Our starting design was a nanobody directed at ClpS, the adapter protein of the ATP-dependent Clp protease, from Actinomycetota.

The target sequence was: MQATFAHATAPTLSSAPGTQTPPREITERKQSQEPPWKVILHNDDFTPMEHVVTVLRKVIPRMGVKRAMTIMLEAHTKGKAVVVKCHKELAELYQESLNNEGLISTIEPD

The nanobody began as: DVQLQASGGGSVQAGGSLRLSCVASQNISDFEAMGWYRQVPGSQRERVALIASSITSYAGSVEGRFTISRDNAKNSIYLQMNNLKPEDSAVYYCRAFTDDSYWGQGTQVTVSS

The two are predicted to dock like this:
């Protein structure tokens, strides 16, 4: 994931007409990817907090203990929490997997 | 960018087995997820299987017959296809999810009655 250089090329001096060409256009079409979706965890007073943390770490890639605890506590205190933002097909996978483990999860566009 | 190379397709009779492989140009342990899709002419690509972290998901039509697996050391995922049926005939594509998504070249699977 090495996208930092792309940020520097856009804002030249109202560019002379016809300057920025092919690579930018290809990148823009590639970046017309679908918008991300949110995976939401809802409060569930009957599920042990340790189970929630364990499941979040099992299902979501690279989910750390501290982040999982924060998500669980936010869902408990505020009724819901965003677990992750990702591609729609991955959000569907995560929602299904969280639900299969007994958690209450929905997805929605970001 | 990520390049993906799928292989292992071929022709088999119904009831047979095939194993598809997909090799990535980068370390797949850094990917969010990977998966297999298939397409028959005139139709959209359909999702067959996904693998992310320690979880997998399968299309209902292949569940119990197909198994997706991952080998991080070989930068590869696999699709073991057992008890193949004529309706499994398609071009199979692998896909990798990062911040974006990338497709591999297709490999043809043909199942004869």
């Amino acid at each position: 994931m090495q996208a930092t250089f792309a940020h520097a090329t856009a804002p030249t001096l109202s560019s002379a007409p016809g300057t920025q060409t092919p690579p930018r256009e290809i990148t823009e079409r590639k970046q017309s990817q679908e918008p991300p979706w949110k995976v939401i965890l809802h409060n569930d007073d009957f599920t042990p907090m340790e189970h929630v943390v364990t499941v979040l770490r099992k299902v979501i890639p690279r989910m750390g203990v501290k982040r999982a605890m924060t998500i669980m506590l936010e869902a408990h205190t505020k009724g819901k929490a965003v677990v992750v933002k990702c591609h729609k097909e991955l959000a569907e996978l995560y929602q299904e997997s969280l639900n299969n483990e007994g958690l209450i999860s929905t997805i929605e566009p970001d | 960018d990520v390049q993906l190379q799928a292989s292992g397709g071929g022709s088999v009779q119904a009831g047979g087995s095939l194993r598809l492989s997909c090799v990535a140009s980068q370390n797949i342990s850094d990917f969010e997820a990977m998966g297999w899709y298939r397409q028959v002419p005139g139709s959209q690509r359909e999702r067959v299987a996904l693998i992310a972290s320690s979880i997998t998901s399968y299309a209902g039509s292949v569940e119990g017959r197909f198994t997706i697996s991952r080998d991080n050391a070989k930068n590869s995922i696999y699709l073991q296809m057992n008890n193949l049926k004529p309706e499994d005939s398609a071009v199979y594509y692998c896909r990798a999810f990062t911040d974006d998504s990338y497709w591999g070249q297709g490999t043809q699977v043909t199942v004869s009655s």

Residues are numbered sequentially along each chain, without an antibody scheme. Every structure and binding change here was computed, and none was measured.

The nanobody lay across two target helices and their neighboring loops. In CDR1, E32 formed a salt bridge with target R62 and a hydrogen bond to Y94, while A33 rested on target L90. In CDR2, S53 and S54 hydrogen-bonded to the backbone of target K58, and I55 nestled among target V59, L93, Y94 and S97. Framework residues Y37 and R47 engaged target E89, as did R95 of CDR3, whose neighbor F97 covered target H87 and L90. Each step mutated the best design so far, the baseline.

## Step 1: Positions 31, 54 and 95

The complex with the binder bearing F31Y+S54A+R95K was predicted to be looser than the baseline's. Alanine at 54 lost the hydrogen bond to the target's K58 backbone. Arginine at 95 had bonded to both target H87 and E89, but the shorter lysine only grazed E89. Position 31 stayed marginal. The lost polar contacts plausibly mattered, though no mutation could be blamed alone.

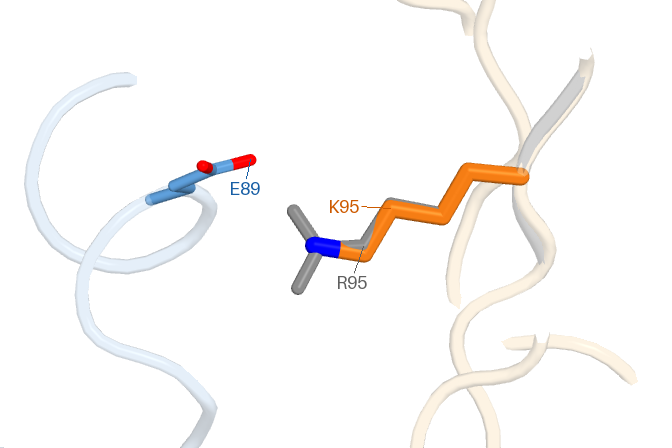
R95K beside target E89, with the old binder laid onto the new pose, the old side chain gray, the new one orange and the target blue. Here and below, any dashes link polar atoms that lie close in one sampled model; some don't hold up in repeat predictions, and the text doesn't count them.

## Step 2: Positions 33, 57 and 97

Judged against the baseline, A33L+S57H+F97L greatly diminished predicted binding. The variant could not be placed reliably, so its contacts were unknown. Binder A33 and F97 had both leaned on target L90, and enlarging one while removing the other's ring may have spoiled that fit.

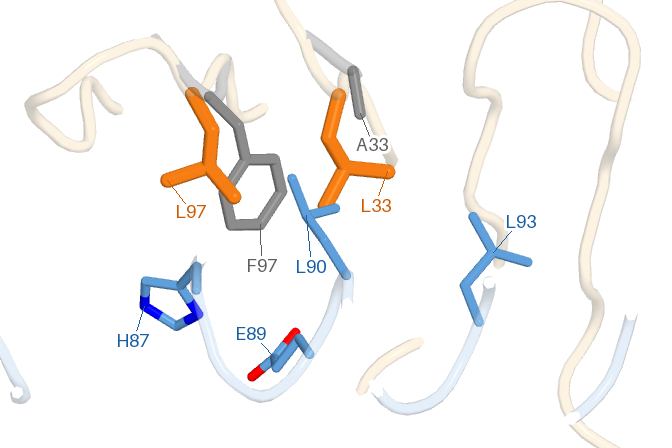
F97L and A33L, laid onto the earlier pose, near target H87, E89, L90 and L93.

## Step 3: Positions 57, 99 and 100

All told, the S57K+D99N+D100Q variant was expected to bind more weakly. It too lacked a trustworthy placement. These mutations made the binder more positive, but none of the original residues had held the target firmly, so the contacts offered no explanation.

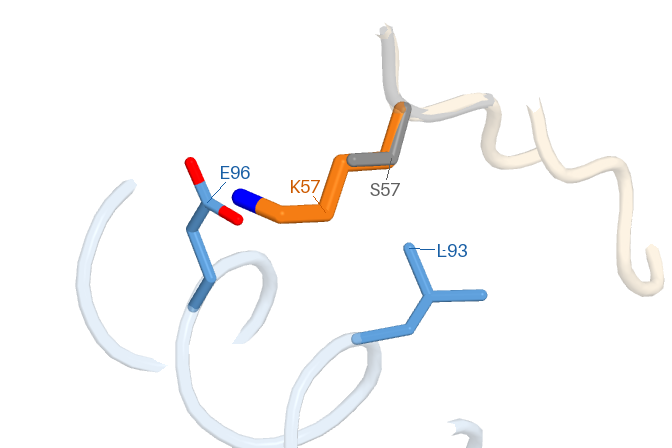
S57K, laid onto the earlier pose, near target L93 and E96.

## Step 4: Positions 33, 100 and 102

The modelled complex with A33Y+D100N+Y102F held together less tightly than the baseline. Tyrosine at 33 kept alanine's contact with target L90 and added hydrogen bonds to H87 and E89, while the other mutations remained peripheral. However, the nanobody adopted a different pose, suggesting that the ring did not fit the original arrangement.

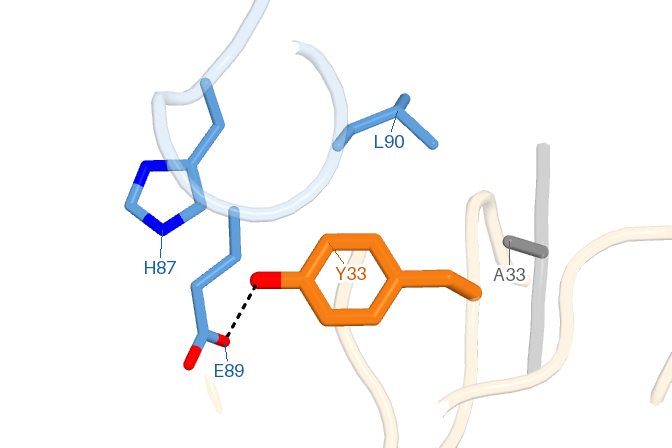
A33Y with target H87, E89 and L90.

## Step 5: Positions 32, 54 and 55

With E32D+S54E+I55V, the complex was predicted to be tighter, and this became the baseline. The shorter aspartate at 32 kept the salt bridge to target R62 but gave up the hydrogen bond to Y94. Glutamate at 54 lay against target K58 instead of bonding to its backbone, and valine at 55 retained target V59, L93 and S97 while releasing Y94.

As the nanobody resettled, the backbone of its D30 and F31 gained hydrogen bonds to target R62. Shorter side chains may have let CDR1 approach, but the credit belonged to the set.

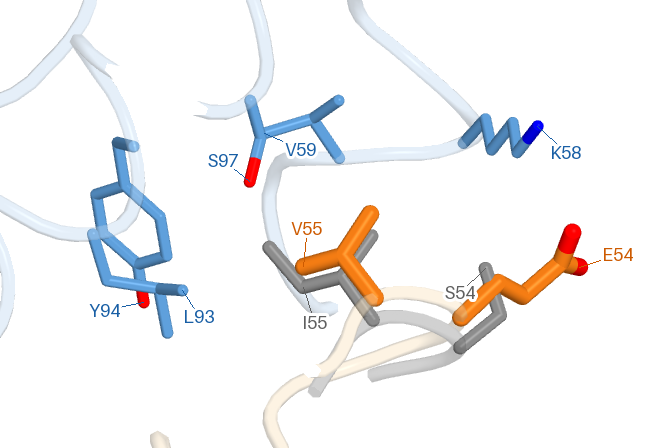
I55V and S54E with target K58, V59, L93, Y94 and S97.

## Step 6: Positions 31, 52 and 56

Relative to that baseline, F31L+A52S+T56S greatly improved predicted binding and was carried forward. Alanine at 52 had only brushed the target, whereas serine sat against target Y94 and hydrogen-bonded to it. Leucine at 31 preserved the backbone bond to target R62, and position 56 stayed marginal. With a shift in position, binder L50 reached target E89 and binder D30 lost its bond to R62. The new hydroxyl at 52 was an attractive explanation, although it was not tested alone.

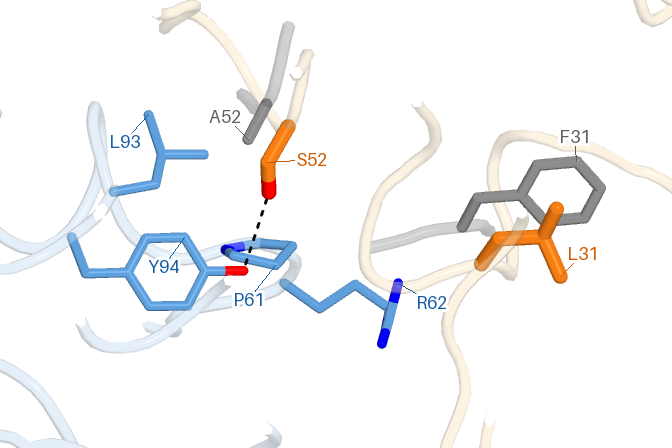
A52S and F31L with target P61, R62, L93 and Y94.

## Step 7: Positions 29, 52 and 95

Overall, the S29A+S52T+R95K variant was expected to bind much more weakly. Threonine at 52 still had a hydroxyl, yet it left target Y94 for P61, perhaps because its extra methyl did not fit. Position 29 lost its backbone bond to target R62. Lysine at 95 paired with target E89 but missed H87, and the displaced binder also lost the salt bridge from R47 to E89.

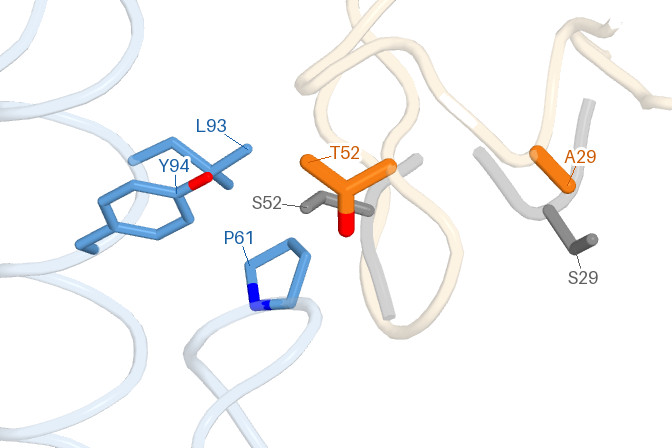
S52T and S29A, shown with target P61, L93 and Y94.

## Step 8: Positions 57, 95 and 97

The complex with S57Y+R95N+F97M was computed to be far less tight than the baseline. No dependable pose emerged. Asparagine lacked arginine's reach and charge, and methionine lacked phenylalanine's flat face, so the CDR3 hold around target H87, E89 and L90 may have failed.

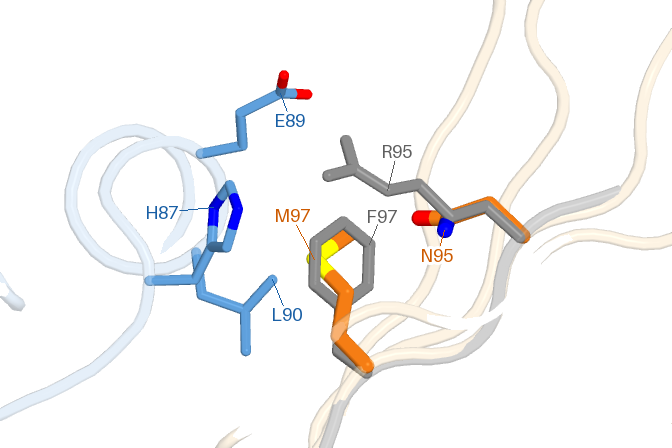
F97M and R95N, laid onto the earlier pose, near target H87, E89 and L90.

## Step 9: Position 97

The binder bearing F97H alone was predicted to form a much looser complex. Phenylalanine had covered target H87, E89 and L90, while histidine kept only L90. The binder moved, and its R47 lost the salt bridge to target E92. A smaller, more polar ring apparently could not fill this role.

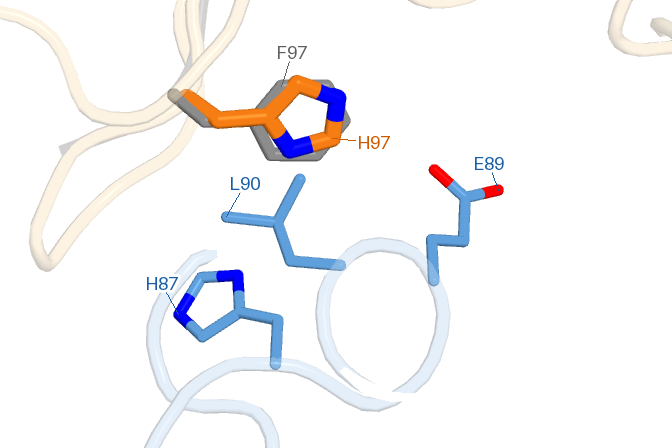
F97H with target H87, E89 and L90, the old binder laid onto the new pose.

## Step 10: Position 33

Compared with the baseline, A33G improved predicted binding and was kept. Removing the methyl all but erased this position's contact with target L90, and binder R95 lost its salt bridge to target E89. In exchange, the backbone of binder D32 hydrogen-bonded to target Y94. Glycine may have given the loop room or flexibility to settle, consistent with the poorer showing of variants carrying leucine or tyrosine here.

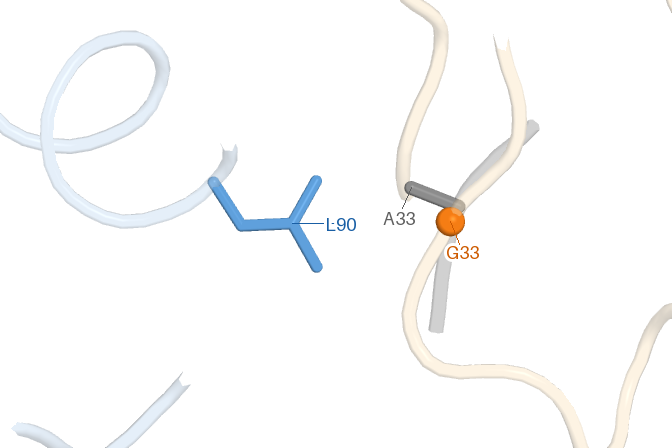
A33G beside target L90.

## Step 11: Positions 31, 53 and 55

On balance, the L31P+S53V+V55I variant was expected to bind far more weakly. Proline at 31 lost the backbone bond to target R62, and the bonds from binder S29 to R62 and D32 to Y94 went too. Valine at 53 still touched target P61 but had no hydroxyl for the K58 backbone. Isoleucine at 55 regained target Y94, and binder D30 found a salt bridge to R62, evidently without making up the difference.

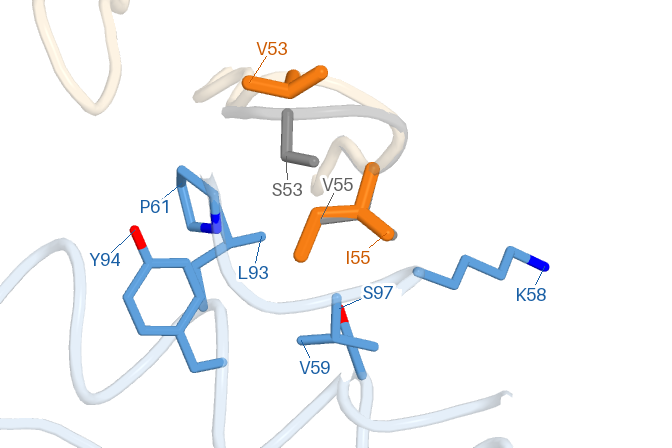
V55I and S53V with target K58, V59, P61, L93, Y94 and S97, the old binder laid onto the new pose.

## Step 12: Position 55

The modelled complex with V55S was less tight than the baseline. Serine kept target L93 and hydrogen-bonded to target S97, but let go of V59. The backbone bond between binder E54 and target K58 also disappeared. This largely greasy patch seemed to prefer a nonpolar side chain to an added hydrogen bond.

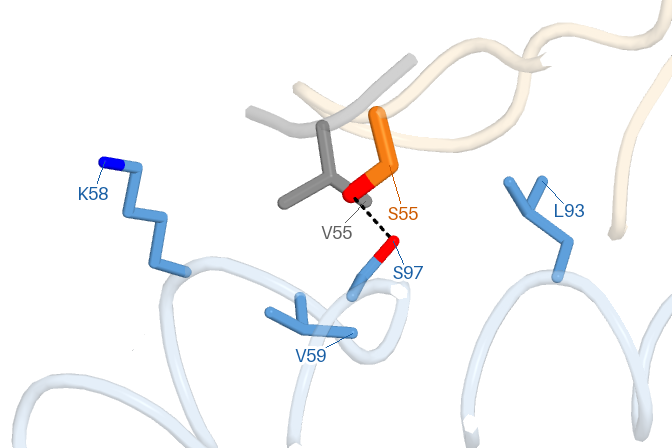
V55S with target K58, V59, L93 and S97.

## Step 13: Positions 29, 52 and 54

With S29L+S52A+E54D, the complex was predicted to be much looser. Positions 29 and 54 kept their contacts with target R62 and K58, respectively. Alanine at 52 still touched target Y94 but could not hydrogen-bond to it. That supported the case for serine, although the other mutations and a shift of the binder could have contributed.

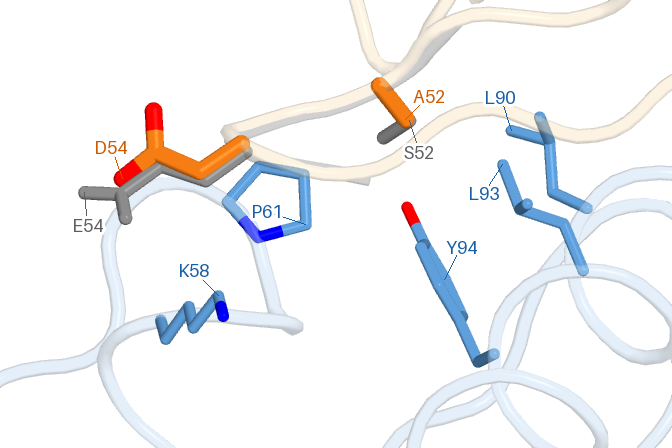
S52A and E54D with target K58, P61, L90, L93 and Y94, the old binder laid onto the new pose.

## Step 14: Positions 29, 54 and 55

Set against the baseline, S29L+E54L+V55P sharply diminished predicted binding. Leucine at 29 again kept its backbone bond, and proline at 55 touched the same target residues as valine. Yet binder positions 53 and 54 both lost their hydrogen bonds to the target's K58 backbone. Proline may have distorted CDR2, while leucine at 54 removed a negative charge beside that lysine.

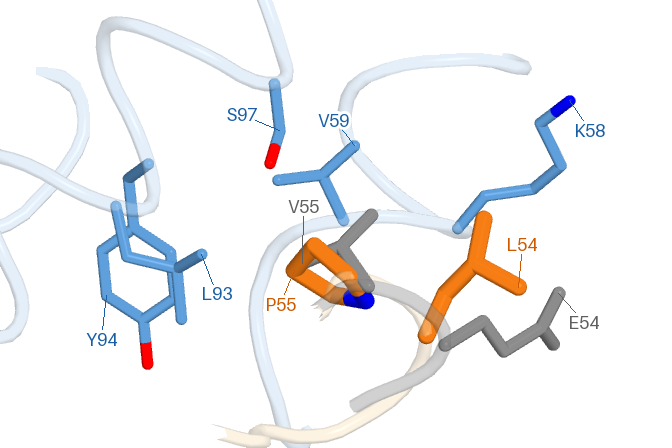
V55P and E54L with target K58, V59, L93, Y94 and S97, the old binder laid onto the new pose.

## Step 15: Position 95

In sum, the R95Y variant was expected to bind much more weakly. Arginine had hydrogen-bonded to target H87, and with tyrosine the binder could not be placed with confidence. Since this mutation stood alone, it suggested that a long, positive side chain suited the space near target H87 and E89 better than a rigid ring.

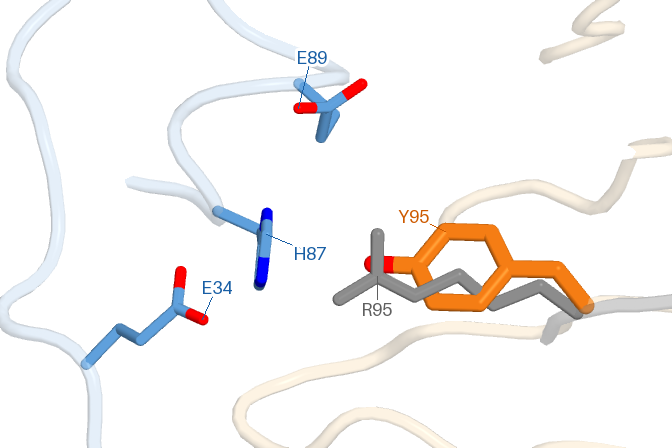
R95Y, laid onto the earlier pose, near target E34, H87 and E89.

## Step 16: Position 97

The complex with F97S was computed to be far less tight than the baseline. Serine hydrogen-bonded to target H87 but surrendered the ring's broad contact with H87, E89 and L90. Binder R95 traded H87 for E89, and R47 lost target E92. As with histidine, reduced nonpolar coverage was the likely cost.

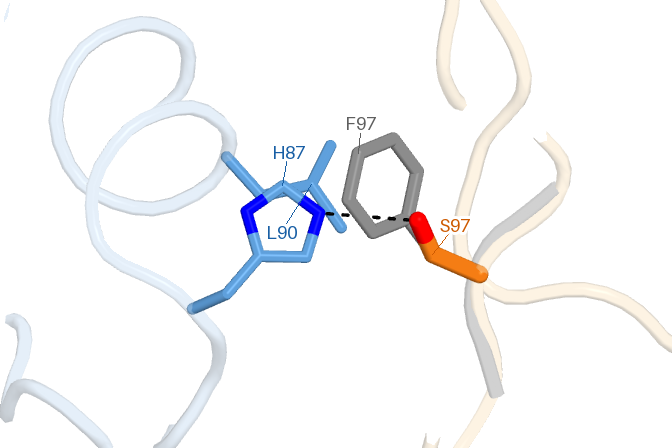
F97S with target H87 and L90, the old binder laid onto the new pose.

## Step 17: Positions 31, 32 and 53

The binder bearing L31W+D32W+S53E was predicted to form a much looser complex. Tryptophan at 32 reached target P61, V84 and L90 but forfeited the salt bridge to R62, and positions 29 and 31 lost their backbone bonds to that arginine. Glutamate at 53 gave up the bond to target K58. The added bulk apparently could not replace this polar network.

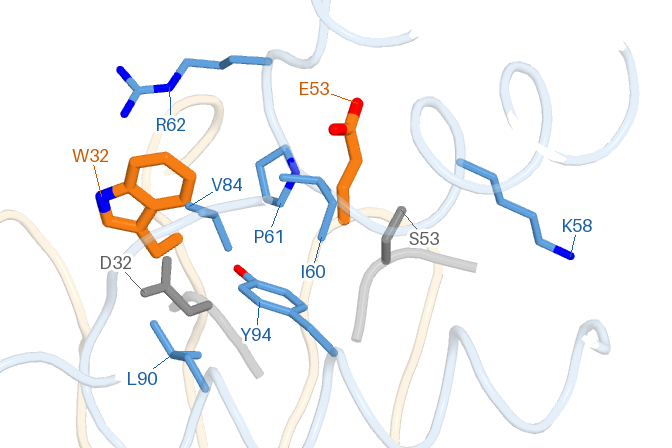
D32W and S53E with target K58, I60, P61, R62, V84, L90 and Y94.

## What the predictions favored

The best design came from step 10 and carried F31L+E32D+A33G+A52S+S54E+I55V+T56S. It was predicted to bind far better than the start, with a confidently modelled interface.

Its sequence was: DVQLQASGGGSVQAGGSLRLSCVASQNISDLDGMGWYRQVPGSQRERVALISSEVSSYAGSVEGRFTISRDNAKNSIYLQMNNLKPEDSAVYYCRAFTDDSYWGQGTQVTVSS

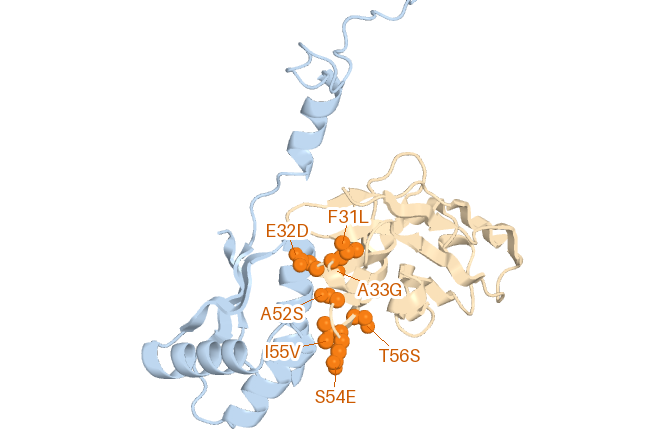
The final complex, with the target pale blue, the binder pale orange and side chains that differ from the start as orange spheres.

The predictions favored a CDR1 that offered target R62 both the backbone of residues 29 to 31 and an aspartate at 32, followed by glycine at 33. In CDR2, they favored serine at 52 for target Y94, serine at 53 and glutamate at 54 along target K58, and a compact nonpolar valine at 55 against target V59, L93 and S97. Several of these preferences rested on combined mutations.

Around target H87, E89 and L90, they favored keeping the binder's R95 and F97. Framework Y37 and R47, never mutated, held target E89, with R47 also reaching E92.

Variants fared worse with bulk at 32 or 33, proline at 31 or 55, polar replacements at 55 or 97, or any tested substitute for R95. New hydrogen bonds were not enough when they came at the expense of the existing fit.